Biochemist: The target is 2-amino-4-hydroxy-6-hydroxymethyldihydropteridine pyrophosphokinase from Muribaculaceae: MNRVQHHEAVISLGSNVVEAEAMLREAIARLRLIGSEIVVSQFYNTPDISGSGKVYGNAVLSGVFGLDAVSLQSRCKDIENSMGRRLSSSCVVIDIDIVVFDGEVIRPVDYGREYFTIGMDYIKAGRLLD

The starting antibody Fv, with each chain numbered sequentially, is: VH: QVQLQESGPGLVKPSETLSLTCTVSGFSVSNANWHWVRQAPGKGLEWLGVIYLDGDTYYNTPFTSRLTISVDTSKNQFSLKLSSVTAADTAVYYCAREEGSGLSHWGQGTLVTVSS VL: EIVLTQSPDFQSVTPKEKVTITCRASQSVSILLHWYQQKPDQSPKLLIKHADLLESGIPSRFSGSGSGTDFTLTINSLEAEDAATYYCQQKWGNVSTFGQGTKLEIK

Co-folded model of the target and the binder:
């Protein structure tokens, strides 16, 4: 079994809690522990498309991971759970979703939405998180 | 090279349905969000609606009961139907491709006149 | 509905001058504000997205700024080919609107 395969992934991050910026930074820090060549967009806000009136803090992260898609998805879920994920349609402590993996779109709904596309534009333009 | 071309009747009678098609070339209609925008003669741009790549549609408030936007992936096209038209619907109609929430590619526009 | 109000409606300008066009939103749209140029009998052309990101191929004399409710399009040294109507557009959420437009003419 070859365990040194390198996979590229593009990950969407979102939080609609008051401390969203801190949640994004914590999720990013945890992802840096399992990936390399990490590039993160500046933060931006988007509206909750469900109409709740809440505002999301967002970022997009690109990086290289030694995990296949299923394993990386499991690690993203573990990070969400450890950060206190709540069961509420209007409260999102942190969402971590793999949108692109090895150049293939695996979440097409997210791929076309502003909460993802703005971050992709920021990365392309060099508008990165410090 | 992405190109968009509107097509359909240039004249529509009052109370009938205005039906337009946008043919997309150089890009798959399945991979973007698509918009319709119109401009009455001598007036500004008016946003009509969007169809997202997942099939969700959203329409400008005055049009929610009259407007339908749909996609035909087999023809690489998307369409607009506007029912119960009046002279106020006379305009140039544009189709457009969204990229990063901005409308990066536009058709040339087609004039539709609503007249008896 | 989010209303975008542009100012001025019309401006007659001299080449090489700096031109400033404003767009005010009736509620915050964060950075989801885009600018378009439309010349007579032509389709609109995207200039700037996300308030301040210049589109590829657009001359660097164009710039945008702002967030929330107040936005500005600037042409730092106007050229004759910049005579056009300029529109702002917001896409906060699922429904979009355009401003009423600002027409620039050359003196």
């Amino acid at each position: 079994m070859n365990r040194v395969q390198h996979h590229e992934a593009v990950i969407s991050l979102g939080s609609n809690v008051v401390e969203a910026e801190a949640m994004l930074r914590e999720a990013i820090a945890r992802l840096r522990l399992i990936g390399s060549e990490i590039v993160v967009s500046q933060f931006y806000n988007t509206p909750d498309i469900s109409g709740s009136g809440k505002v999301y803090g967002n970022a997009v992260l690109s990086g290289v991971f030694g995990l296949d898609a299923v394993s990386l998805q499991s690690r993203c879920k573990d990070i969400e759970n450890s950060m206190g994920r709540r069961l509420s349609s209007s409260c999102v402590v942190i969402d971590i979703d793999i949108v692109v993996f090895d150049g293939e779109v695996i979440r097409p709904v997210d791929y076309g939405r502003e909460y993802f596309t703005i971050g992709m534009d920021y990365i392309k333009a060099g508008r990165l998180l410090d | 090279q992405v190109q968009l071309q509107e097509s359909g009747p240039g004249l529509v009678k009052p109370s009938e349905t205005l039906s337009l098609t946008c043919t997309v070339s150089g890009f798959s209609v399945s991979n973007a969000n698509w918009h319709w925008v119109r401009q009455a003669p001598g007036k500004g741009l008016e946003w009509l609606g969007v169809i997202y790549l997942d099939g969700d549609t959203y329409y400008n408030t005055p049009f929610t009961s009259r407007l339908t936007i749909s996609v035909d992936t087999s023809k690489n096209q998307f369409s607009l139907k506007l029912s119960s038209v009046t002279a106020a619907d006379t305009a140039v109609y544009y189709c457009a491709r969204e990229e990063g929430s901005g409308l990066s590619h536009w058709g040339q526009g087609t004039l539709v006149t609503v007249s008896s | 509905e989010i209303v975008l109000t542009q100012s001025p409606d019309f401006q007659s300008v001299t080449p090489k001058e700096k031109v400033t066009i404003t767009c005010r939103a009736s509620q915050s749209v964060s950075i989801l504000l885009h600018w378009y140029q439309q010349k007579p009998d032509q389709s609109p052309k995207l200039l700037i997205k996300h308030a301040d990101l210049l589109e590829s191929g657009i001359p660097s004399r164009f710039s945008g700024s702002g967030s929330g409710t107040d936005f500005t399009l600037t042409i730092n040294s106007l050229e004759a080919e910049d005579a056009a109507t300029y529109y702002c557009q917001q896409k906060w959420g699922n429904v979009s609107t355009f401003g009423q437009g600002t027409k620039l003419e050359i003196k």

Structural biologist: Every structure here is a model of the target with its binder, and every outcome is predicted from those models rather than measured.

Biochemist: The first round is VL D52->Y, in CDR-L2. What happens?

Structural biologist: Predicted affinity falls sharply. The aspartate forms a salt bridge with target R127, whereas tyrosine only rests against that arginine. A neutral ring seems a poor exchange for the charge pair, so the aspartate stays.

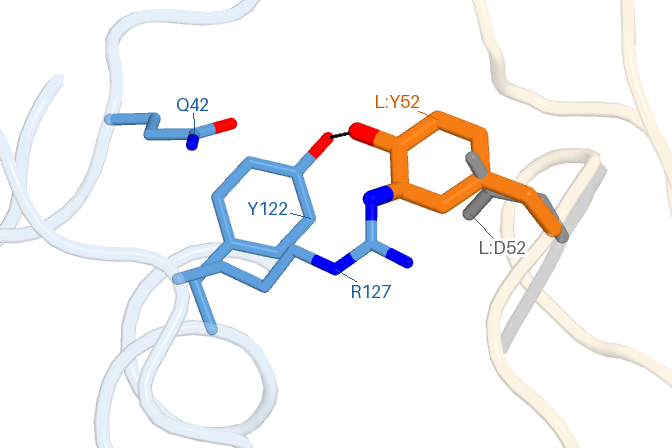
VL D52->Y is shown with the old side chain in gray, the new one in orange, and target Q42, Y122 and R127 in blue. Dashes in these pictures mark polar contacts in a single prediction; some don't hold up in repeat predictions, and the text doesn't count them.

Biochemist: What about VH Y58->Q, in CDR-H2?

Structural biologist: It comes out far behind the starting design in the prediction. The tyrosine only grazes target R113, yet with glutamine the binder cannot be placed reliably. That faint contact does not explain so large a loss.

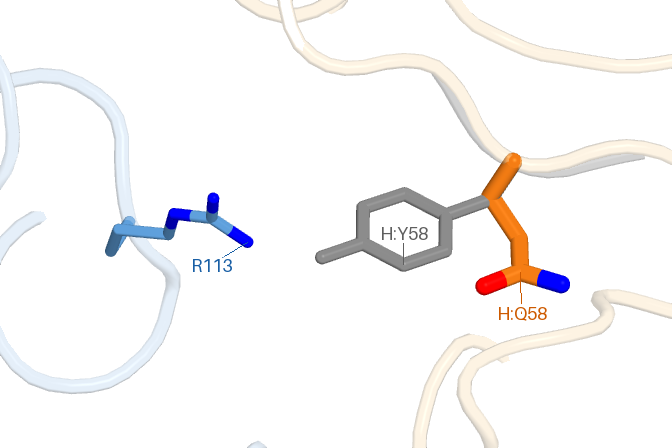
VH Y58->Q is overlaid on the earlier pose, beside target R113.

Biochemist: How does VL K91->Y, in CDR-L3, fare?

Structural biologist: The modelled interaction gets much weaker. Lysine makes a salt bridge with E114, in a helical part of the target, and the tyrosine variant has no dependable binding geometry. Losing the positive charge, adding a rigid ring, or both could be responsible.

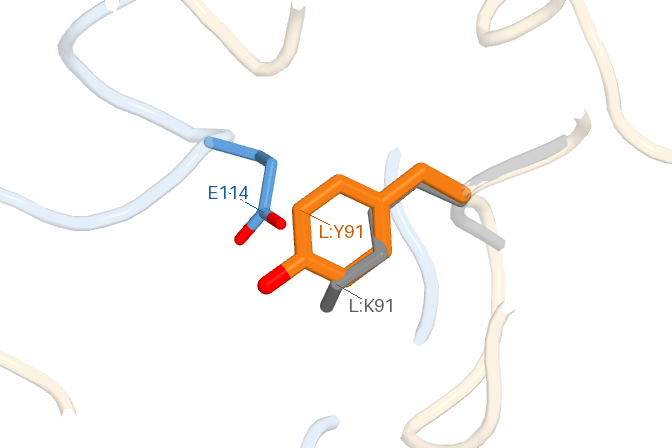
VL K91->Y is laid onto the earlier pose, near target E114.

Biochemist: And VL I31->R, in CDR-L1?

Structural biologist: The predicted effect is strongly negative. Isoleucine lies against target I118, one hydrophobic side chain on another. Where the arginine would sit is uncertain, but a long, charged group is plausibly a bad match for that nonpolar patch.

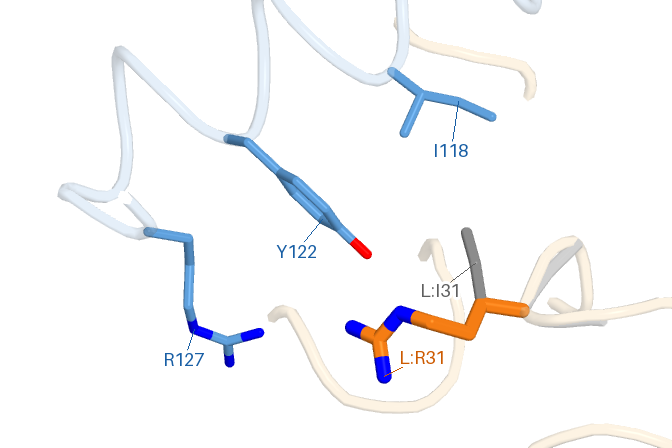
VL I31->R appears on the earlier pose with target I118, Y122 and R127.

Biochemist: What does VL W92->Y do in CDR-L3?

Structural biologist: Predicted affinity decreases steeply. Tryptophan spreads across target T46, P47 and V55, all in strands, while the tyrosine variant yields no trustworthy arrangement. I infer that this surface needs the breadth of the double ring, and that being aromatic is not enough.

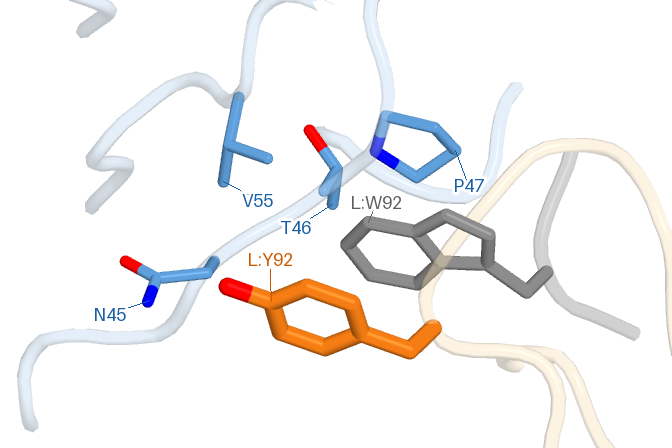
VL W92->Y is shown with target N45, T46, P47 and V55.

Biochemist: The next substitution is VH L53->F, in CDR-H2. How does it compare?

Structural biologist: It lands well behind the starting design in the prediction. Leucine nestles against target P108 and G112, and with phenylalanine the model of the complex becomes unreliable. Both are hydrophobic, so the trouble may be the ring's size and shape.

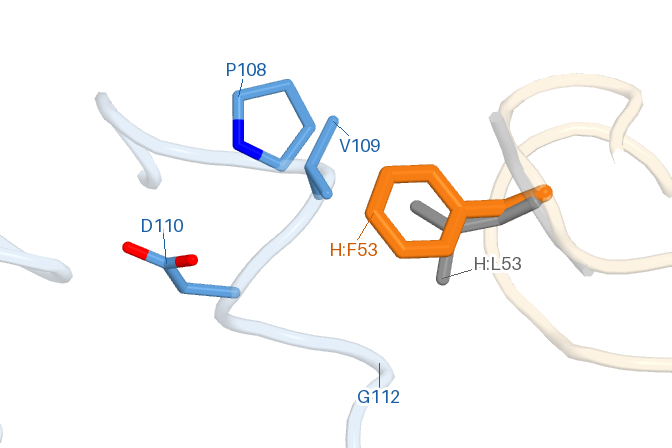
VH L53->F is superimposed on the earlier pose, by target P108, V109, D110 and G112.

Biochemist: What comes of VL H50->Y, in CDR-L2?

Structural biologist: Predicted affinity rises. Histidine sits against target I118 and D121 and hydrogen bonds to D121. Tyrosine keeps all of that and also reaches target Y122. Elsewhere, VL N94 gains a hydrogen bond to target R113, and VH S101 eases away from target E114. The longer ring may help by covering more surface while still donating a hydrogen bond. This becomes the best design so far.

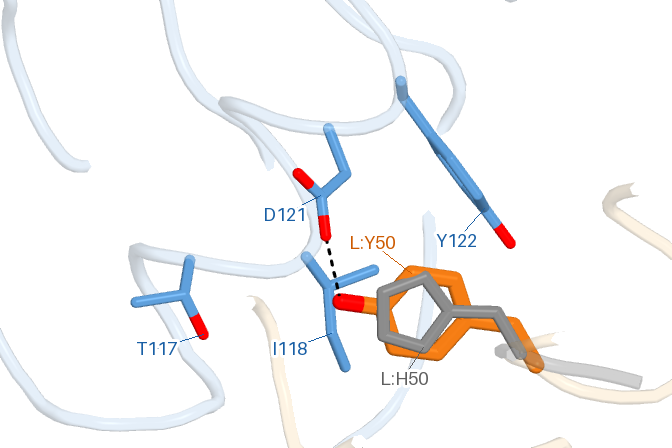
VL H50->Y is shown among target T117, I118, D121 and Y122.

Biochemist: On that background, what does VL K91->F give?

Structural biologist: A large drop in predicted affinity. Phenylalanine cannot form the lysine's salt bridge with target E114, and no convincing placement emerges. It fares like tyrosine, which suggests that the hydroxyl was not the problem in that earlier round.

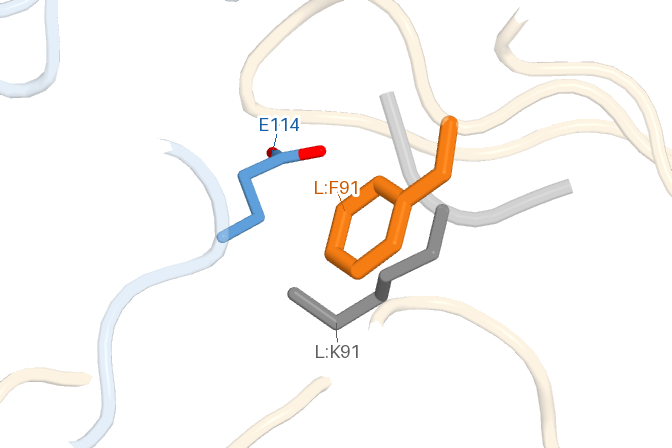
VL K91->F is shown beside target E114.

Biochemist: And VH S101->H, in CDR-H3?

Structural biologist: The modelled interaction gets far weaker. In the best design so far, serine just brushes target E114 and T117. The histidine variant's position is unresolved, so I can only suggest that there is too little room here for a ring.

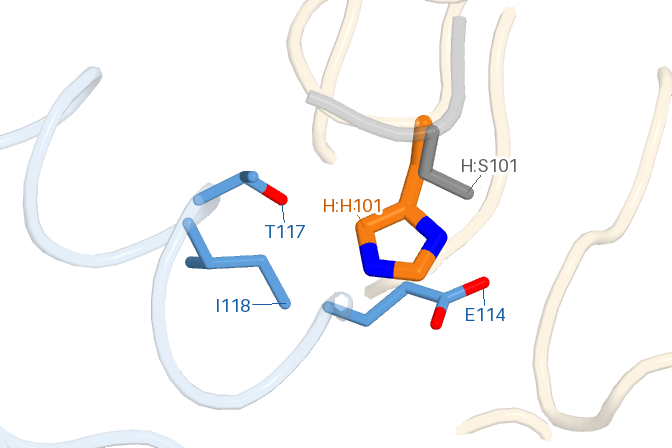
VH S101->H is overlaid on the earlier pose with target E114, T117 and I118.

Biochemist: How about VL L53->V, in CDR-L2?

Structural biologist: Predicted affinity decreases. Leucine contacts target A125, but with valine the binder adopts a different pose, and this residue meets target E19. Leucine's extra reach may help to hold the original arrangement, although the shift makes it hard to blame any one contact.

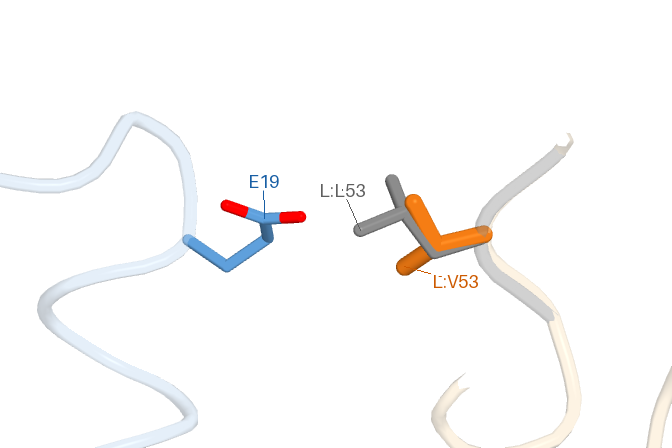
VL L53->V is shown near target E19, with the old binder laid onto the new pose.

Biochemist: What is the result for VL K91->R?

Structural biologist: Predicted affinity is essentially unchanged. Arginine preserves the salt bridge with target E114, though the hydrogen bond from VL N94 to target R113 disappears. Either long, positive side chain appears to serve, and with nothing gained, lysine is retained.

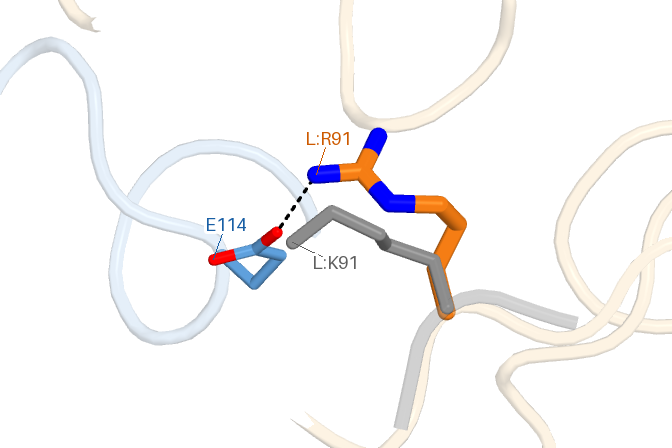
VL K91->R is drawn with target E114.

Biochemist: Where does VH D54->Q, in CDR-H2, come out?

Structural biologist: Ahead in the prediction. The aspartate has a salt bridge with target R113 in the starting design, but by this stage it only leans on target V109. Glutamine touches both V109 and its neighbor P108. A longer, uncharged side chain probably suits those nonpolar residues better. The substitution is carried forward alongside VL Y50.

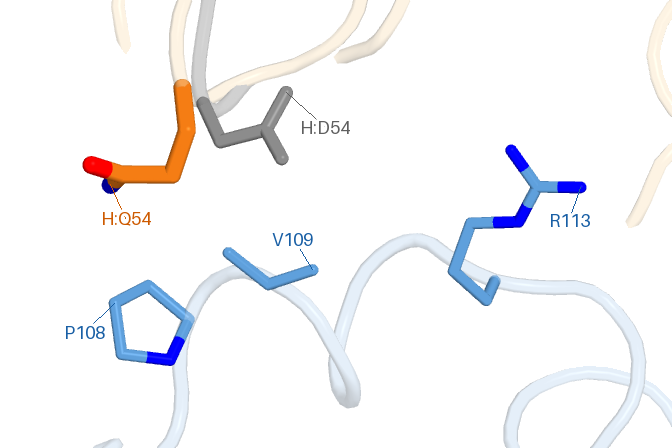
VH D54->Q is shown with target P108, V109 and R113.

Biochemist: What happens with VL K91->H?

Structural biologist: Predicted affinity falls a long way. The salt bridge with target E114 is gone, and histidine makes no consistent contact with the target. It is shorter than lysine and mostly uncharged at neutral pH. Together with tyrosine, phenylalanine and arginine, it points to a preference for positive charge on a flexible chain.

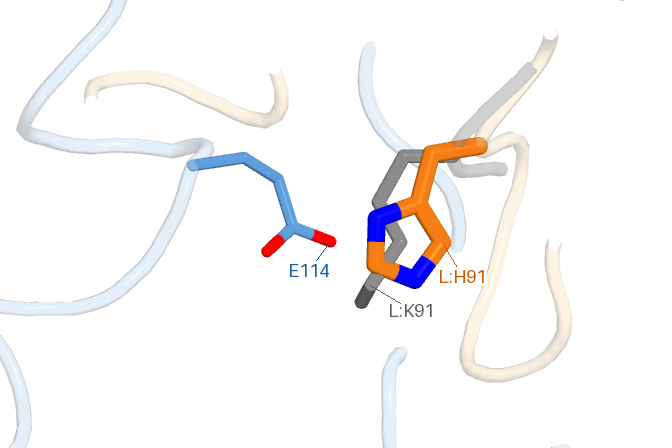
VL K91->H appears with target E114.

Biochemist: And VL S30->P, in CDR-L1?

Structural biologist: The prediction is about level with the best design so far. Serine makes only glancing contact with target N45, and proline settles more closely against it. That added contact brings no clear benefit, so serine remains.

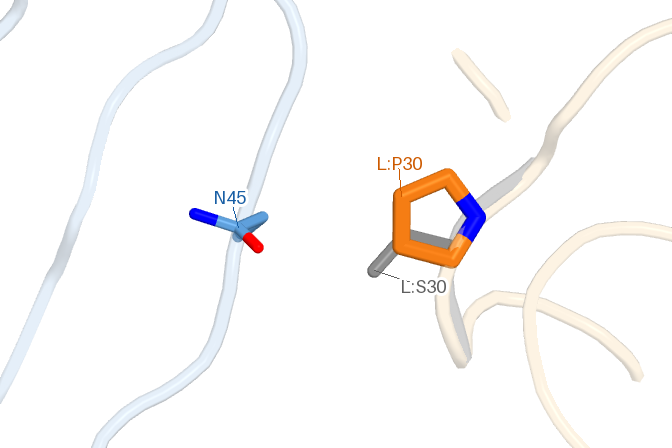
VL S30->P is shown next to target N45.

Biochemist: What does VH N33->L, in CDR-H1, do?

Structural biologist: The predicted effect is roughly neutral. Asparagine hydrogen bonds to the backbone of target G112, which leucine merely skims. The salt bridge between VL K91 and target E114 is also lost. The contacts do not explain why these losses cost so little, and they caution against attributing everything at VL 91 to that bridge. Asparagine is kept.

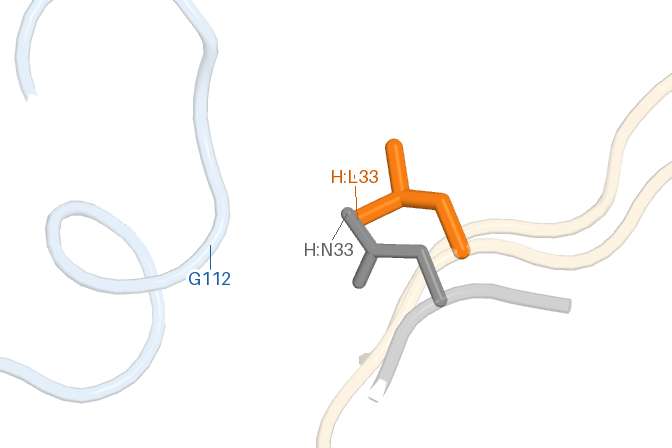
VH N33->L is drawn beside target G112.

Biochemist: How does VH E98->Q, in CDR-H3, turn out?

Structural biologist: The modelled interaction gets stronger. Glutamate puts a negative charge close to the negative E114 of the target. Glutamine, similar in size but neutral, hydrogen bonds to it instead. VH Y52 now also lies against E114, the backbone of VH G100 hydrogen bonds to target T117, and VH S101 meets target I118. Relieving the repulsion probably lets these loops settle onto the target. This is now the best design so far.

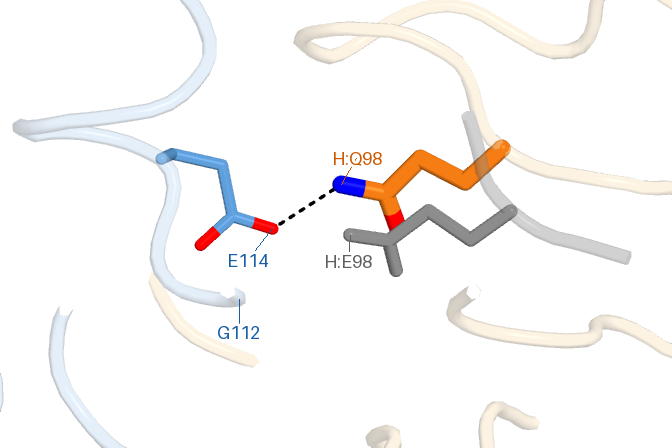
VH E98->Q is shown with target G112 and E114.

Biochemist: What about VL Y50->H, which restores the starting residue?

Structural biologist: Predicted affinity holds about steady. Histidine now contacts target I118, D121 and Y122, as tyrosine does, but lacks the hydrogen bond to D121. Meanwhile, the VH G100 backbone gains a hydrogen bond to target D121, VH S101 meets target E114, and VL I31 meets target Y44. These may compensate, and tyrosine's earlier advantage seems to depend on the surrounding residues. Tyrosine stays.

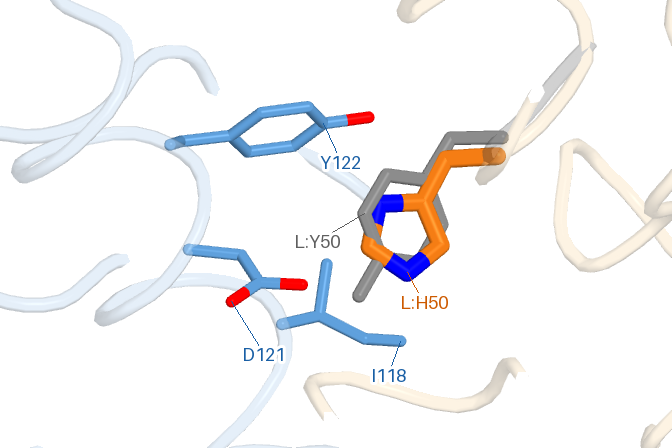
VL Y50->H is shown among target I118, D121 and Y122.

Biochemist: Which design is best overall?

Structural biologist: The one carrying VL H50->Y, VH D54->Q and VH E98->Q. It comes out far ahead of the start in the prediction, and its interface is modelled with confidence. Its sequence is: VH: QVQLQESGPGLVKPSETLSLTCTVSGFSVSNANWHWVRQAPGKGLEWLGVIYLQGDTYYNTPFTSRLTISVDTSKNQFSLKLSSVTAADTAVYYCARQEGSGLSHWGQGTLVTVSS VL: EIVLTQSPDFQSVTPKEKVTITCRASQSVSILLHWYQQKPDQSPKLLIKYADLLESGIPSRFSGSGSGTDFTLTINSLEAEDAATYYCQQKWGNVSTFGQGTKLEIK

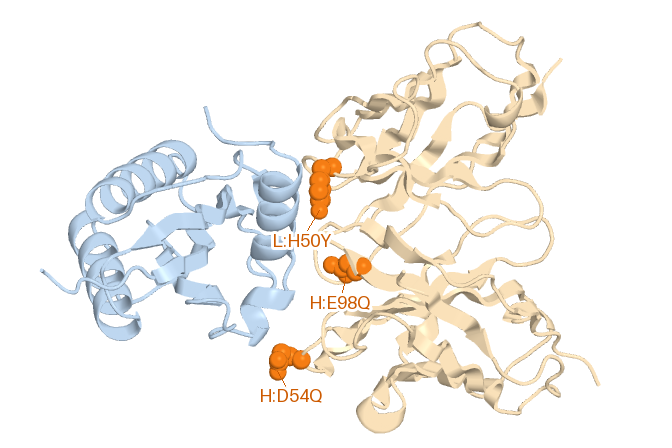
The whole final complex has the target in pale blue, the binder in pale orange, and the side chains that differ from the start as orange spheres.

Biochemist: So what does this target want from a binder?

Structural biologist: The predictions favor positive or neutral polar partners around target E114: lysine or arginine at VL 91, and glutamine at VH 98. They also favor aspartate at VL 52, opposite target R127. Target D121 pairs with the framework residue VL K49, which is untested, and lies against VL 50, where tyrosine and histidine do about equally well in the final background.

On the less polar surfaces, they favor a close match of size and shape. That means tryptophan at VL 92 over target T46, P47 and V55, leucine at VH 53 by target G112, leucine at VL 53 by target A125, and glutamine at VH 54 against target P108 and V109. They also support keeping VL I31 and VH Y58, although neither is a main contact in the final model.

They argue against an acid at VH 98, rings at VL 91, VH 53 or VH 101, arginine at VL 31, and smaller side chains at VL 92 or VL 53. Most of these preferences rest on a single substitution, so they are leads for design that still need experimental testing.